# Lecture Notes: Nanobody Mutations Against an Iron-Sulfur Subunit

The target is the succinate dehydrogenase iron-sulfur subunit from Enterobacteriaceae, possibly one domain of it.

Target sequence: MGTTRWEKRNIAEAIPIWKEELCTQCNHCVAACPHSAIRAKVVSPEAMEHAPASLHSLDVKSRDMRGQKYVLQVAPEDCTGCNLCVEVCPAKDRQNPEIKAINMMSRP

Starting nanobody, numbered like the target straight along the chain: QVQLQESGGGLVQAGGSLRLSCAASRSSDGIAANNWYRQPPGMQRELVATIFDDGILYYADSVKGRFTISRDRARNTVYLQMNSLKPEDTGVYYCNAMYFYDHYYDFEGYWGQGTQVTVSS

Computed backbone of the complex, before any changes:
Amino acid sequence: MGTTRWEKRNIAEAIPIWKEELCTQCNHCVAACPHSAIRAKVVSPEAMEHAPASLHSLDVKSRDMRGQKYVLQVAPEDCTGCNLCVEVCPAKDRQNPEIKAINMMSRP
Amino acid sequence: QVQLQESGGGLVQAGGSLRLSCAASRSSDGIAANNWYRQPPGMQRELVATIFDDGILYYADSVKGRFTISRDRARNTVYLQMNSLKPEDTGVYYCNAMYFYDHYYDFEGYWGQGTQVTVSS
Repeated sequence: MGTTRWEKRNIAEAIPIWKEELCTQCNHCVAACPHSAIRAKVVSPEAMEHAPASLHSLDVKSRDMRGQKYVLQVAPEDCTGCNLCVEVCPAKDRQNPEIKAINMMSRP
Repeated sequence: QVQLQESGGGLVQAGGSLRLSCAASRSSDGIAANNWYRQPPGMQRELVATIFDDGILYYADSVKGRFTISRDRARNTVYLQMNSLKPEDTGVYYCNAMYFYDHYYDFEGYWGQGTQVTVSS
């Protein structure tokens, strides 16, 4: 059975993956995304208790939202793989500065 | 809602200059970034320059040293000064404004109609 090759599909596209422990919550990645594929959200700790275990979060840094959780989400279906979110991210690993709070990785 | 209007496009010879303006119908309160994109003929839209609310600037490698983004908050206007223009800078230039609402969990982007820039050799 042959698989139909179709020109409109990018099957090996890389997408951004969030490494929350490095994130400074600056929102540069959200602000630069031309397709709104990457989004920042603030949710209650109670909402996080009902979220999938794979959903990573941080305590919100903003004082007026203290006690809430910061979540960065990527919609892969909207992402074109342009790398802009990585380029504008200021947050780097101290020991390995090519690793940022957000990095392009092949889709698993 | 926010309306954005670009102006300043046109036909210019290589080596020339143009200044694009993007006027917003709303103040910069809640702004996260102002972006300039361009779409070359037959190609995808690409980011040219960004000015973030914190004042940090970004430029695509292809325009660094030739283009300057700036913002006049009092006039709600963002500018793109384009110097040393090349034929490959030809395209439709769009301004975009990203606003955040409710402390980071609602972001909305608004786009202008675009202004044509044509650089002849």

Every structure and every ranking below was computed, not measured.

## 1. I56T, N96L, D106E

Three mutations were made to the starting design, the first baseline. In CDR2, Ile56 packed on the target's His28 and became threonine. In CDR3, Asn96 became leucine and Asp106 became glutamate; neither old residue had a steady target contact.

The variant ranked about level with the baseline, which was kept. Thr56 still packed on target His28, while Leu96 and Glu106 found no steady contact. Binder Tyr105 gained packing on target Tyr70, but Asn35 lost its hydrogen bond to the backbone of target Ala31, and His103 lost target Met65. These gains and losses may roughly have cancelled.

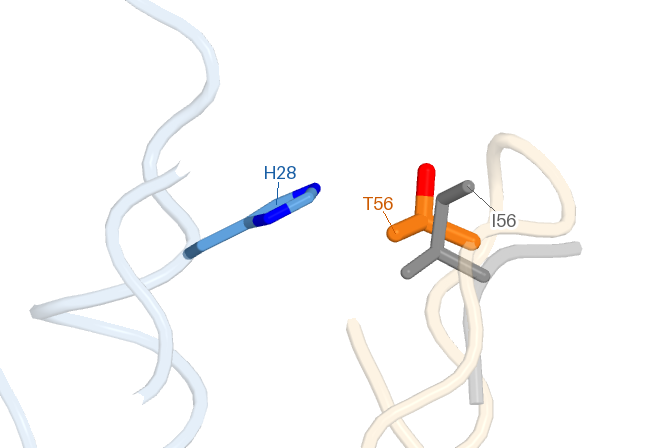
I56T beside target His28, with the old side chain in gray, the new one in orange and the target in blue. In every panel, a dashed line is a polar contact in that particular model; some don't hold up in repeat predictions, and the text doesn't count them.

## 2. D54Y, Y105V, F107Y

In CDR2, Asp54 hydrogen-bonded to target His28 and was changed to tyrosine. In CDR3, Tyr105, which packed on target Val42, became valine, and Phe107, which packed on target Asn27 and Val30, became tyrosine.

This variant came out far behind in the prediction, and the baseline stayed. The model did not settle on a pose reliable enough to read new contacts from. One possible factor is the loss of Asp54's negative charge beside a histidine, but the three changes cannot be separated.

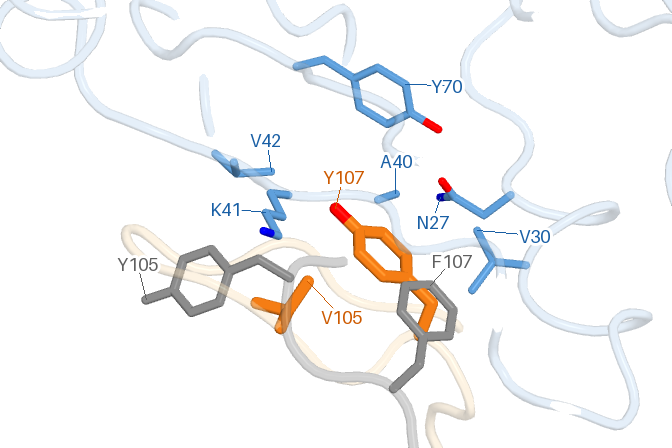
F107Y and Y105V, with target residues Asn27, Val30, Ala40, Lys41, Val42 and Tyr70.

## 3. I56V, F100R, H103Y

Ile56, again the residue packing on target His28, became valine. In CDR3, Phe100 had no steady target contact and became arginine, while His103, which packed on target Asp64 and Met65, became tyrosine.

The prediction put the two designs about even, so the baseline did not change. Val56 kept the packing on target His28. Arg100 made only slight contact with target Asn27, and Tyr103 had no steady contact. Tyr105 now also packed on target Asn27 and Ala40, which may have made up for what position 103 lost.

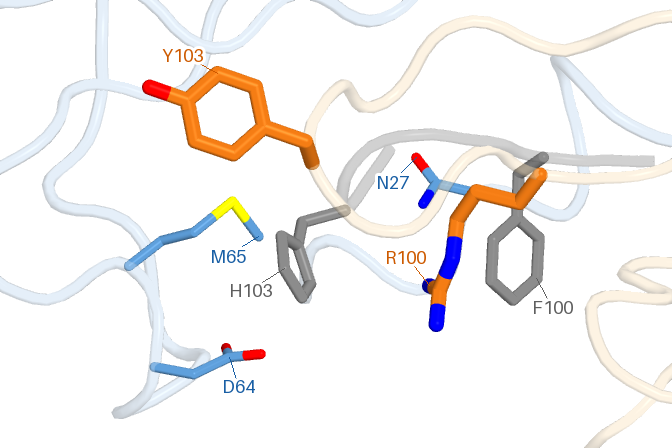
H103Y and F100R, with target residues Asn27, Asp64 and Met65.

## 4. N35G, D54E, F107S

Asn35 in CDR1, whose side chain hydrogen-bonded to the backbone of target Ala31, became glycine. Asp54, the hydrogen-bonding partner of target His28, became glutamate. Phe107, packed on target Asn27 and Val30, became serine.

The variant ranked worse, and the baseline was retained. No dependable pose emerged, so the new contacts are unknown. N35G removed a polar side chain and F107S removed a large aromatic one; either loss could have contributed.

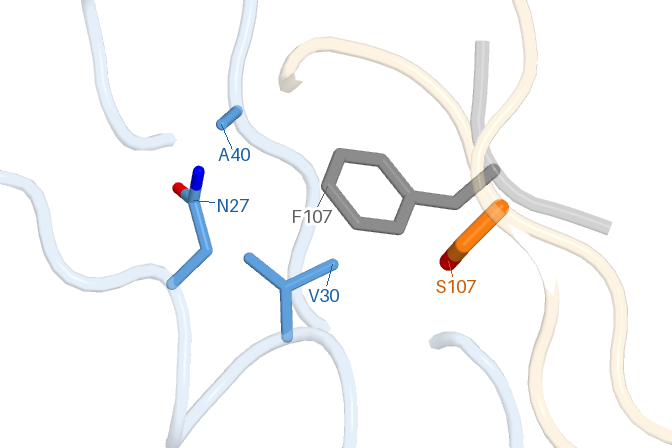
F107S, with target residues Asn27, Val30 and Ala40.

## 5. F52V, M98Y, D102I

Phe52 in CDR2 packed on target His28, Ala31 and Val88, and was replaced by valine. In CDR3, Met98, which packed on target Ala31, became tyrosine, and Asp102, without a steady target contact, became isoleucine.

The modelled interaction became far weaker, and the baseline stood. Again the predicted pose was too uncertain to interpret. Valine offers less surface than phenylalanine for packing, which may be part of the explanation, though the trial does not isolate it.

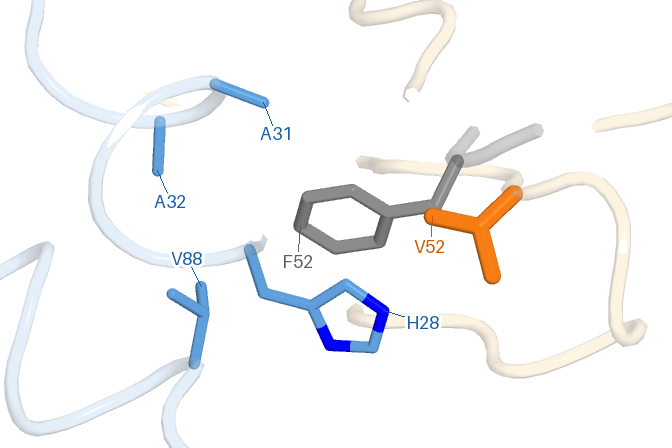
F52V, with target residues His28, Ala31, Ala32 and Val88.

## 6. N34T, I56V, D106E

Asn34 in CDR1 and Asp106 in CDR3, both without steady target contacts, became threonine and glutamate. Ile56, packed on target His28, became valine.

This variant ranked better and became the new baseline, carrying all three mutations forward. Val56 still packed on target His28, and Thr34 and Glu106 still had no steady contact. The changes appeared elsewhere: Tyr105 gained a hydrogen bond to target Asn27 and packing on target Tyr70, while His103 lost target Met65. The improvement may run through Tyr105, but the contacts do not show which mutation caused it.

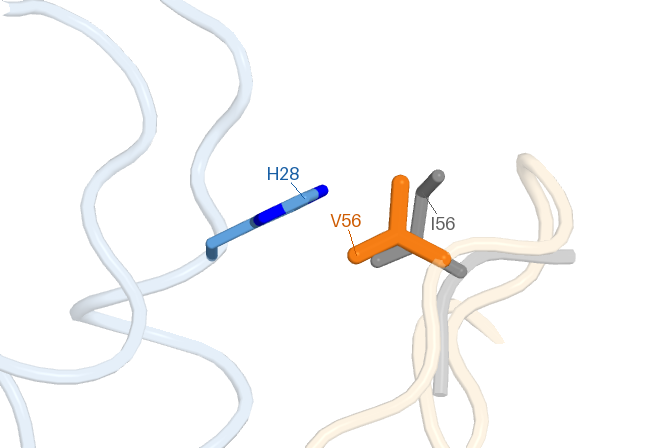
I56V beside target His28.

## 7. M98K, F100Y, Y105R

All three mutations fell in CDR3. Met98 packed on target Ala31 and became lysine. Phe100, with no steady contact, became tyrosine. Tyr105 hydrogen-bonded to target Asn27 and packed on target Ala40, Val42, Met65 and Tyr70; it became arginine.

The trio ranked worse, so the baseline was unchanged. Lys98 hydrogen-bonded to the backbone of target Val30, Ala31 and Cys33 while still packing on Ala31, and Tyr100 packed on target Asn27. Arg105, however, only grazed target Ala40 and Val42. Losing most of Tyr105's contacts may have outweighed the gains at position 98.

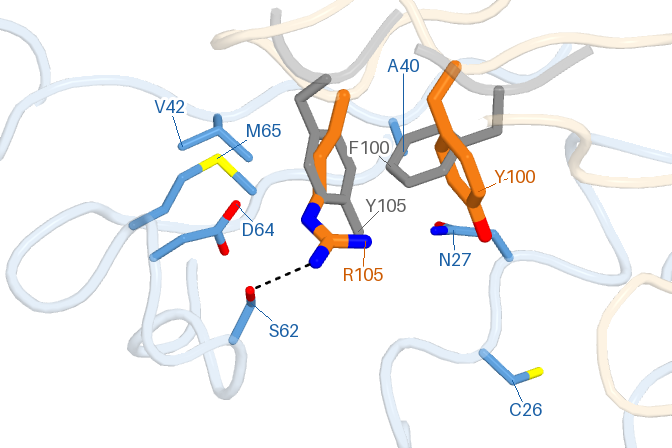
Y105R and F100Y, with target residues Cys26, Asn27, Ala40, Val42, Ser62, Asp64 and Met65.

## 8. A33G, M98K, Y105R

Ala33 in CDR1, which packed on target Ala31, became glycine. Met98 and Tyr105, with the contacts described in the previous trial, again became lysine and arginine.

This time the variant came out ahead, and its three mutations joined the baseline. Lys98 packed on target Val30, Ala31 and Ser36 and hydrogen-bonded to the backbone of Ala31 and Cys33. Arg105 packed on target Val42, shared a backbone-to-backbone hydrogen bond with it, and hydrogen-bonded to target Gln68. Gly33 made only slight contact with target Ala31, but binder Ala32 now packed there, Asp54 added packing on target His28, and Phe100 packed on target Val42. The better-placed Arg105 may explain the contrast with the previous trial; whether A33G allowed it remains open.

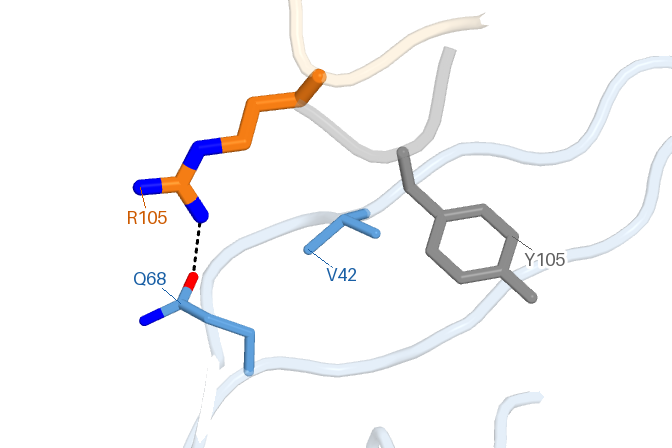
Y105R, with the old binder laid onto the new pose and target residues Val42 and Gln68 drawn.

## 9. D54N

A single mutation changed Asp54, which hydrogen-bonded to and packed on target His28, to asparagine.

The variant ranked worse, and the baseline held. Asn54 kept the hydrogen bond but lost the packing, and the pose shifted. Phe100 left target Val42 for Asn27, where it packed and formed a hydrogen bond through its own backbone. Tyr101 packed on target Ala40, while Ala32 lost target Ala31 and Lys98 lost its hydrogen bond to that residue's backbone. Because nothing else was mutated, the drop belongs to D54N; the missing negative charge beside histidine is a plausible cause.

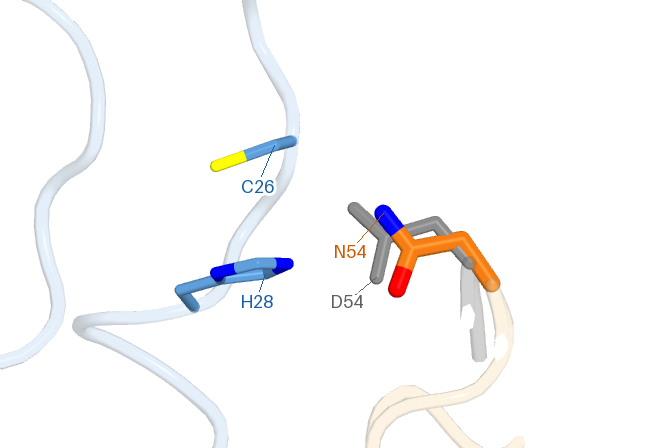
D54N, with target residues Cys26 and His28.

## 10. A32Y, G33D, N96E

Three residues near target Ala31 were mutated. Ala32 packed on it and became tyrosine; Gly33 and Asn96 touched it lightly and became aspartate and glutamate.

The prediction placed this variant far behind, leaving the baseline as it was. No trustworthy pose was available. The additions were one bulky side chain and two negative charges, which may have suited this small, nonpolar spot poorly.

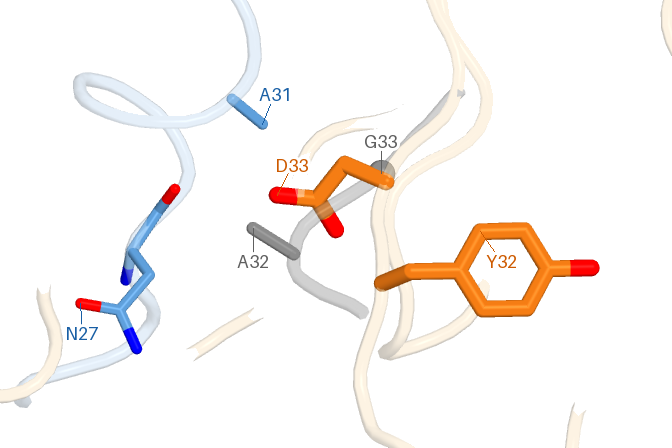
A32Y and G33D, with the variant laid onto the baseline's pose and target residues Asn27 and Ala31 drawn.

## 11. K98Y, R105G, F107L

Lys98, with its packing and backbone hydrogen bonds around target Ala31, became tyrosine. Arg105, bound to target Val42 and Gln68, became glycine. Phe107, packed on target Asn27, Val30 and Ala40, became leucine.

The modelled interaction weakened greatly, and the baseline remained. The model gave no clear pose. Two positively charged side chains and one aromatic ring were lost together, so their separate costs cannot be assigned.

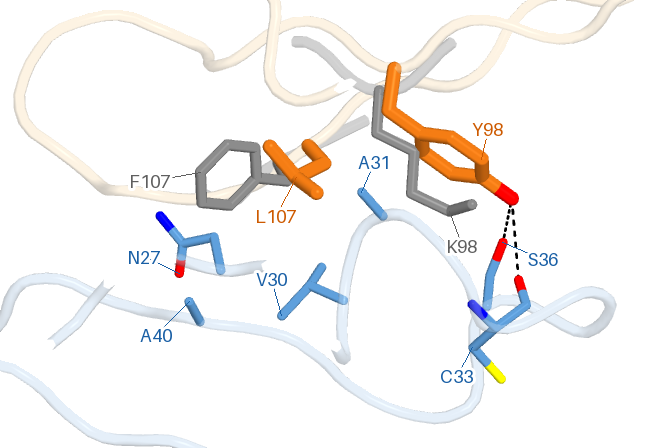
K98Y and F107L, with target residues Asn27, Val30, Ala31, Cys33, Ser36 and Ala40.

## 12. N96L

Asn96 in CDR3, which lightly touched target Ala31, was changed to leucine, with no other mutation.

The variant ranked better and became the new baseline. Leu96 made slight contacts with target Ala31, Cys33 and Pro34. Nearby, Lys98 gained a hydrogen bond to target Ser36 and lost the one to the backbone of Ala31. A nonpolar side chain probably suits this largely nonpolar patch better than asparagine did. In the first trial, the same mutation came in a different setting and made no steady contact.

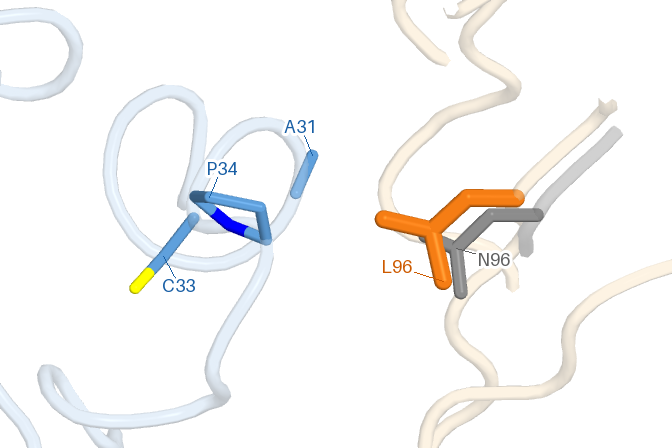
N96L, with target residues Ala31, Cys33 and Pro34.

## 13. K98S, F100I, R105Q

Lys98 hydrogen-bonded to target Ser36 and to the backbone of Val30 and Cys33, and packed on Val30 and Ala31; it became serine. Phe100, packed on target Val42 and Met65, became isoleucine. Arg105, packed on target Val42 and joined to it backbone to backbone, became glutamine.

The result was far worse, and the baseline was kept. Ser98 kept only target Ala31, through packing and a hydrogen bond to its backbone. Ile100 moved to target Asn27 and Val30, and Gln105 had no steady contact. Phe107 gained target Ser36 but lost Asn27 and Ala40, and Glu106 lost target Lys41. Serine is much shorter than lysine, which may account for the contacts lost at position 98.

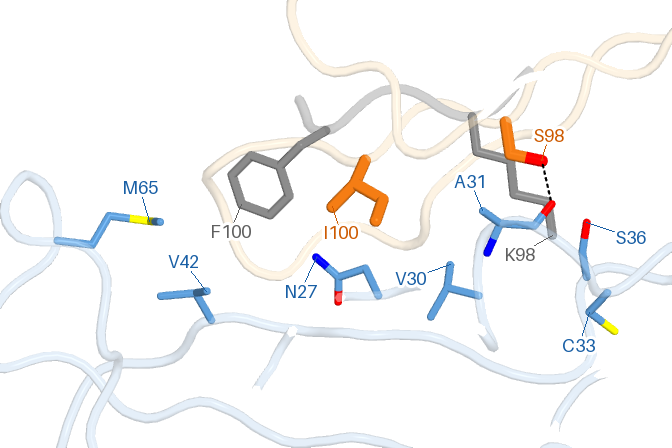
K98S and F100I, with target residues Asn27, Val30, Ala31, Cys33, Ser36, Val42 and Met65.

## 14. G33D, V56D, K98R

Gly33, lightly touching target Ala31, and Val56, packed on target His28, both became aspartate. Lys98, with the same contacts as in the previous trial, became arginine.

This variant also fell far behind the baseline, which did not change. The pose was too uncertain to read. K98R kept the positive charge, whereas the other two mutations put negative charges where small or nonpolar residues had been; those may have been the greater burden, but this was not isolated.

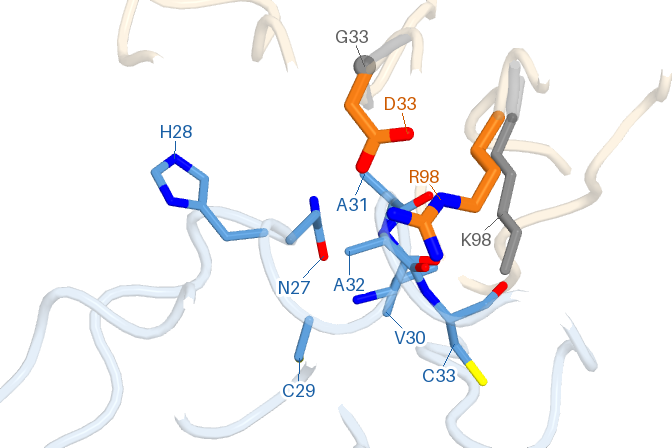
K98R and G33D, with the variant laid onto the baseline's pose and target residues Asn27 to Cys33 drawn.

## 15. N35S, V56I, F107A

Asn35, hydrogen-bonded to the backbone of target Ala31, became serine. Val56, packed on target His28, became isoleucine. Phe107, packed on target Asn27, Val30 and Ala40, became alanine.

The ranking dropped sharply, and the baseline stayed in place. Ile56 kept its packing, but Ser35 only brushed target Ala31 and Ala32, and Ala107 only brushed Val30. Lys98 lost its packing on target Val30 and its hydrogen bond to Ser36, and Phe100 exchanged Val42 for Asn27. New packing of Tyr58 on target Glu87 and a salt bridge from Glu106 to target Lys41 did not make up the difference. The loss of Phe107's large aromatic surface is a likely contributor.

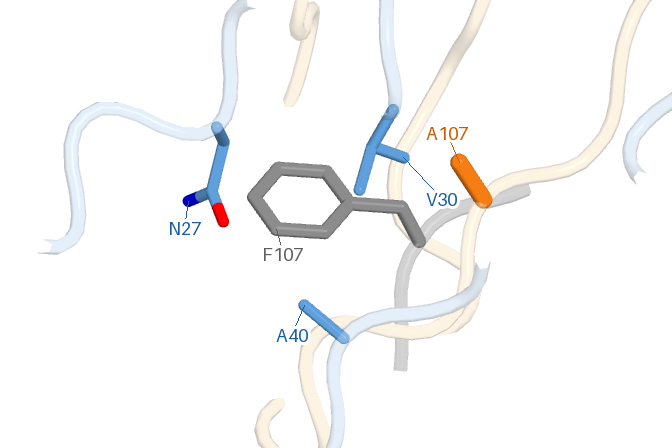
F107A, with target residues Asn27, Val30 and Ala40.

## 16. Y58K, R105L, E106P

Tyr58 in CDR2 hydrogen-bonded to target Glu87 and packed on Val88; it became lysine. Arg105, with its packing and backbone pairing at target Val42, became leucine. Glu106, packed on target Lys41, became proline.

The variant ranked far worse, and the baseline was retained. Lys58 still packed on target Val88 but lost the hydrogen bond to Glu87. Leu105 lightly touched target Ala40, and Pro106 lightly touched Ala40 and Lys41. His103 gained target Met65, while Lys98 lost its packing on Val30 and its hydrogen bond to Ser36. Removing Glu106's negative charge beside a lysine may have hurt, alongside the other losses.

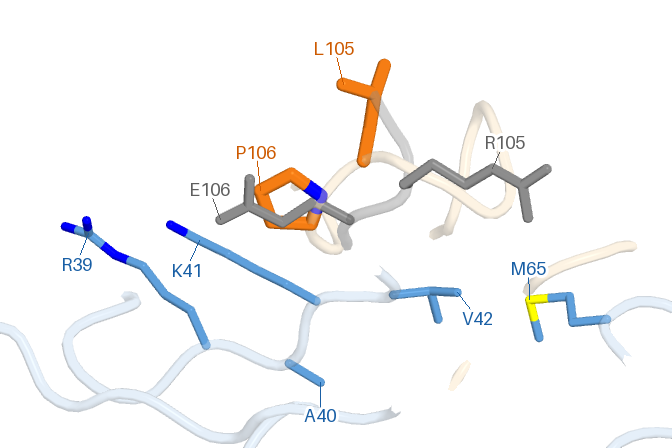
R105L and E106P, with target residues Arg39, Ala40, Lys41, Val42 and Met65.

## The final design

The best design overall was the one from trial 12, predicted to rank far better than the start. It carries N34T, I56V, D106E, A33G, M98K, Y105R and N96L.

Final sequence: QVQLQESGGGLVQAGGSLRLSCAASRSSDGIAGTNWYRQPPGMQRELVATIFDDGVLYYADSVKGRFTISRDRARNTVYLQMNSLKPEDTGVYYCLAKYFYDHYREFEGYWGQGTQVTVSS

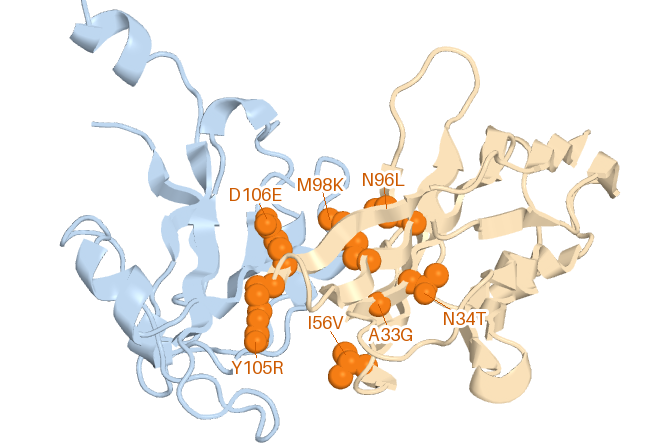
The whole final complex, with the target in pale blue, the binder in pale orange and the side chains that differ from the start as orange spheres.

## What this target wants from a binder

The clearest lessons come from the two single mutations. The predictions favor aspartate at binder position 54, beside target His28, over asparagine. They also favor leucine over asparagine at position 96, near target Ala31, Cys33 and Pro34, at least in the later baseline.

The rest is less certain, because mutations came together. At position 107, phenylalanine filled the area around target Asn27, Val30 and Ala40, and every set that replaced it ranked lower, so a large aromatic is the safer choice. At position 98, lysine offers both packing and hydrogen bonds around target Val30 to Ser36, but it appeared in one losing set as well as a winning one. Arginine at 105 has the same mixed history, and seems useful when it settles against target Val42.

Asparagine at 35, phenylalanine at 52 and tyrosine at 58 are worth keeping, though none was tested alone. Position 56 looks tolerant: isoleucine, valine and threonine all packed on target His28. Position 33 is best kept small, since both sets with aspartate there fell far behind. Glutamate at 106 suits the neighboring target Lys41.

What the predictions advise against is added negative charge near target Ala31, and shrinking the side chains that fill the central contacts.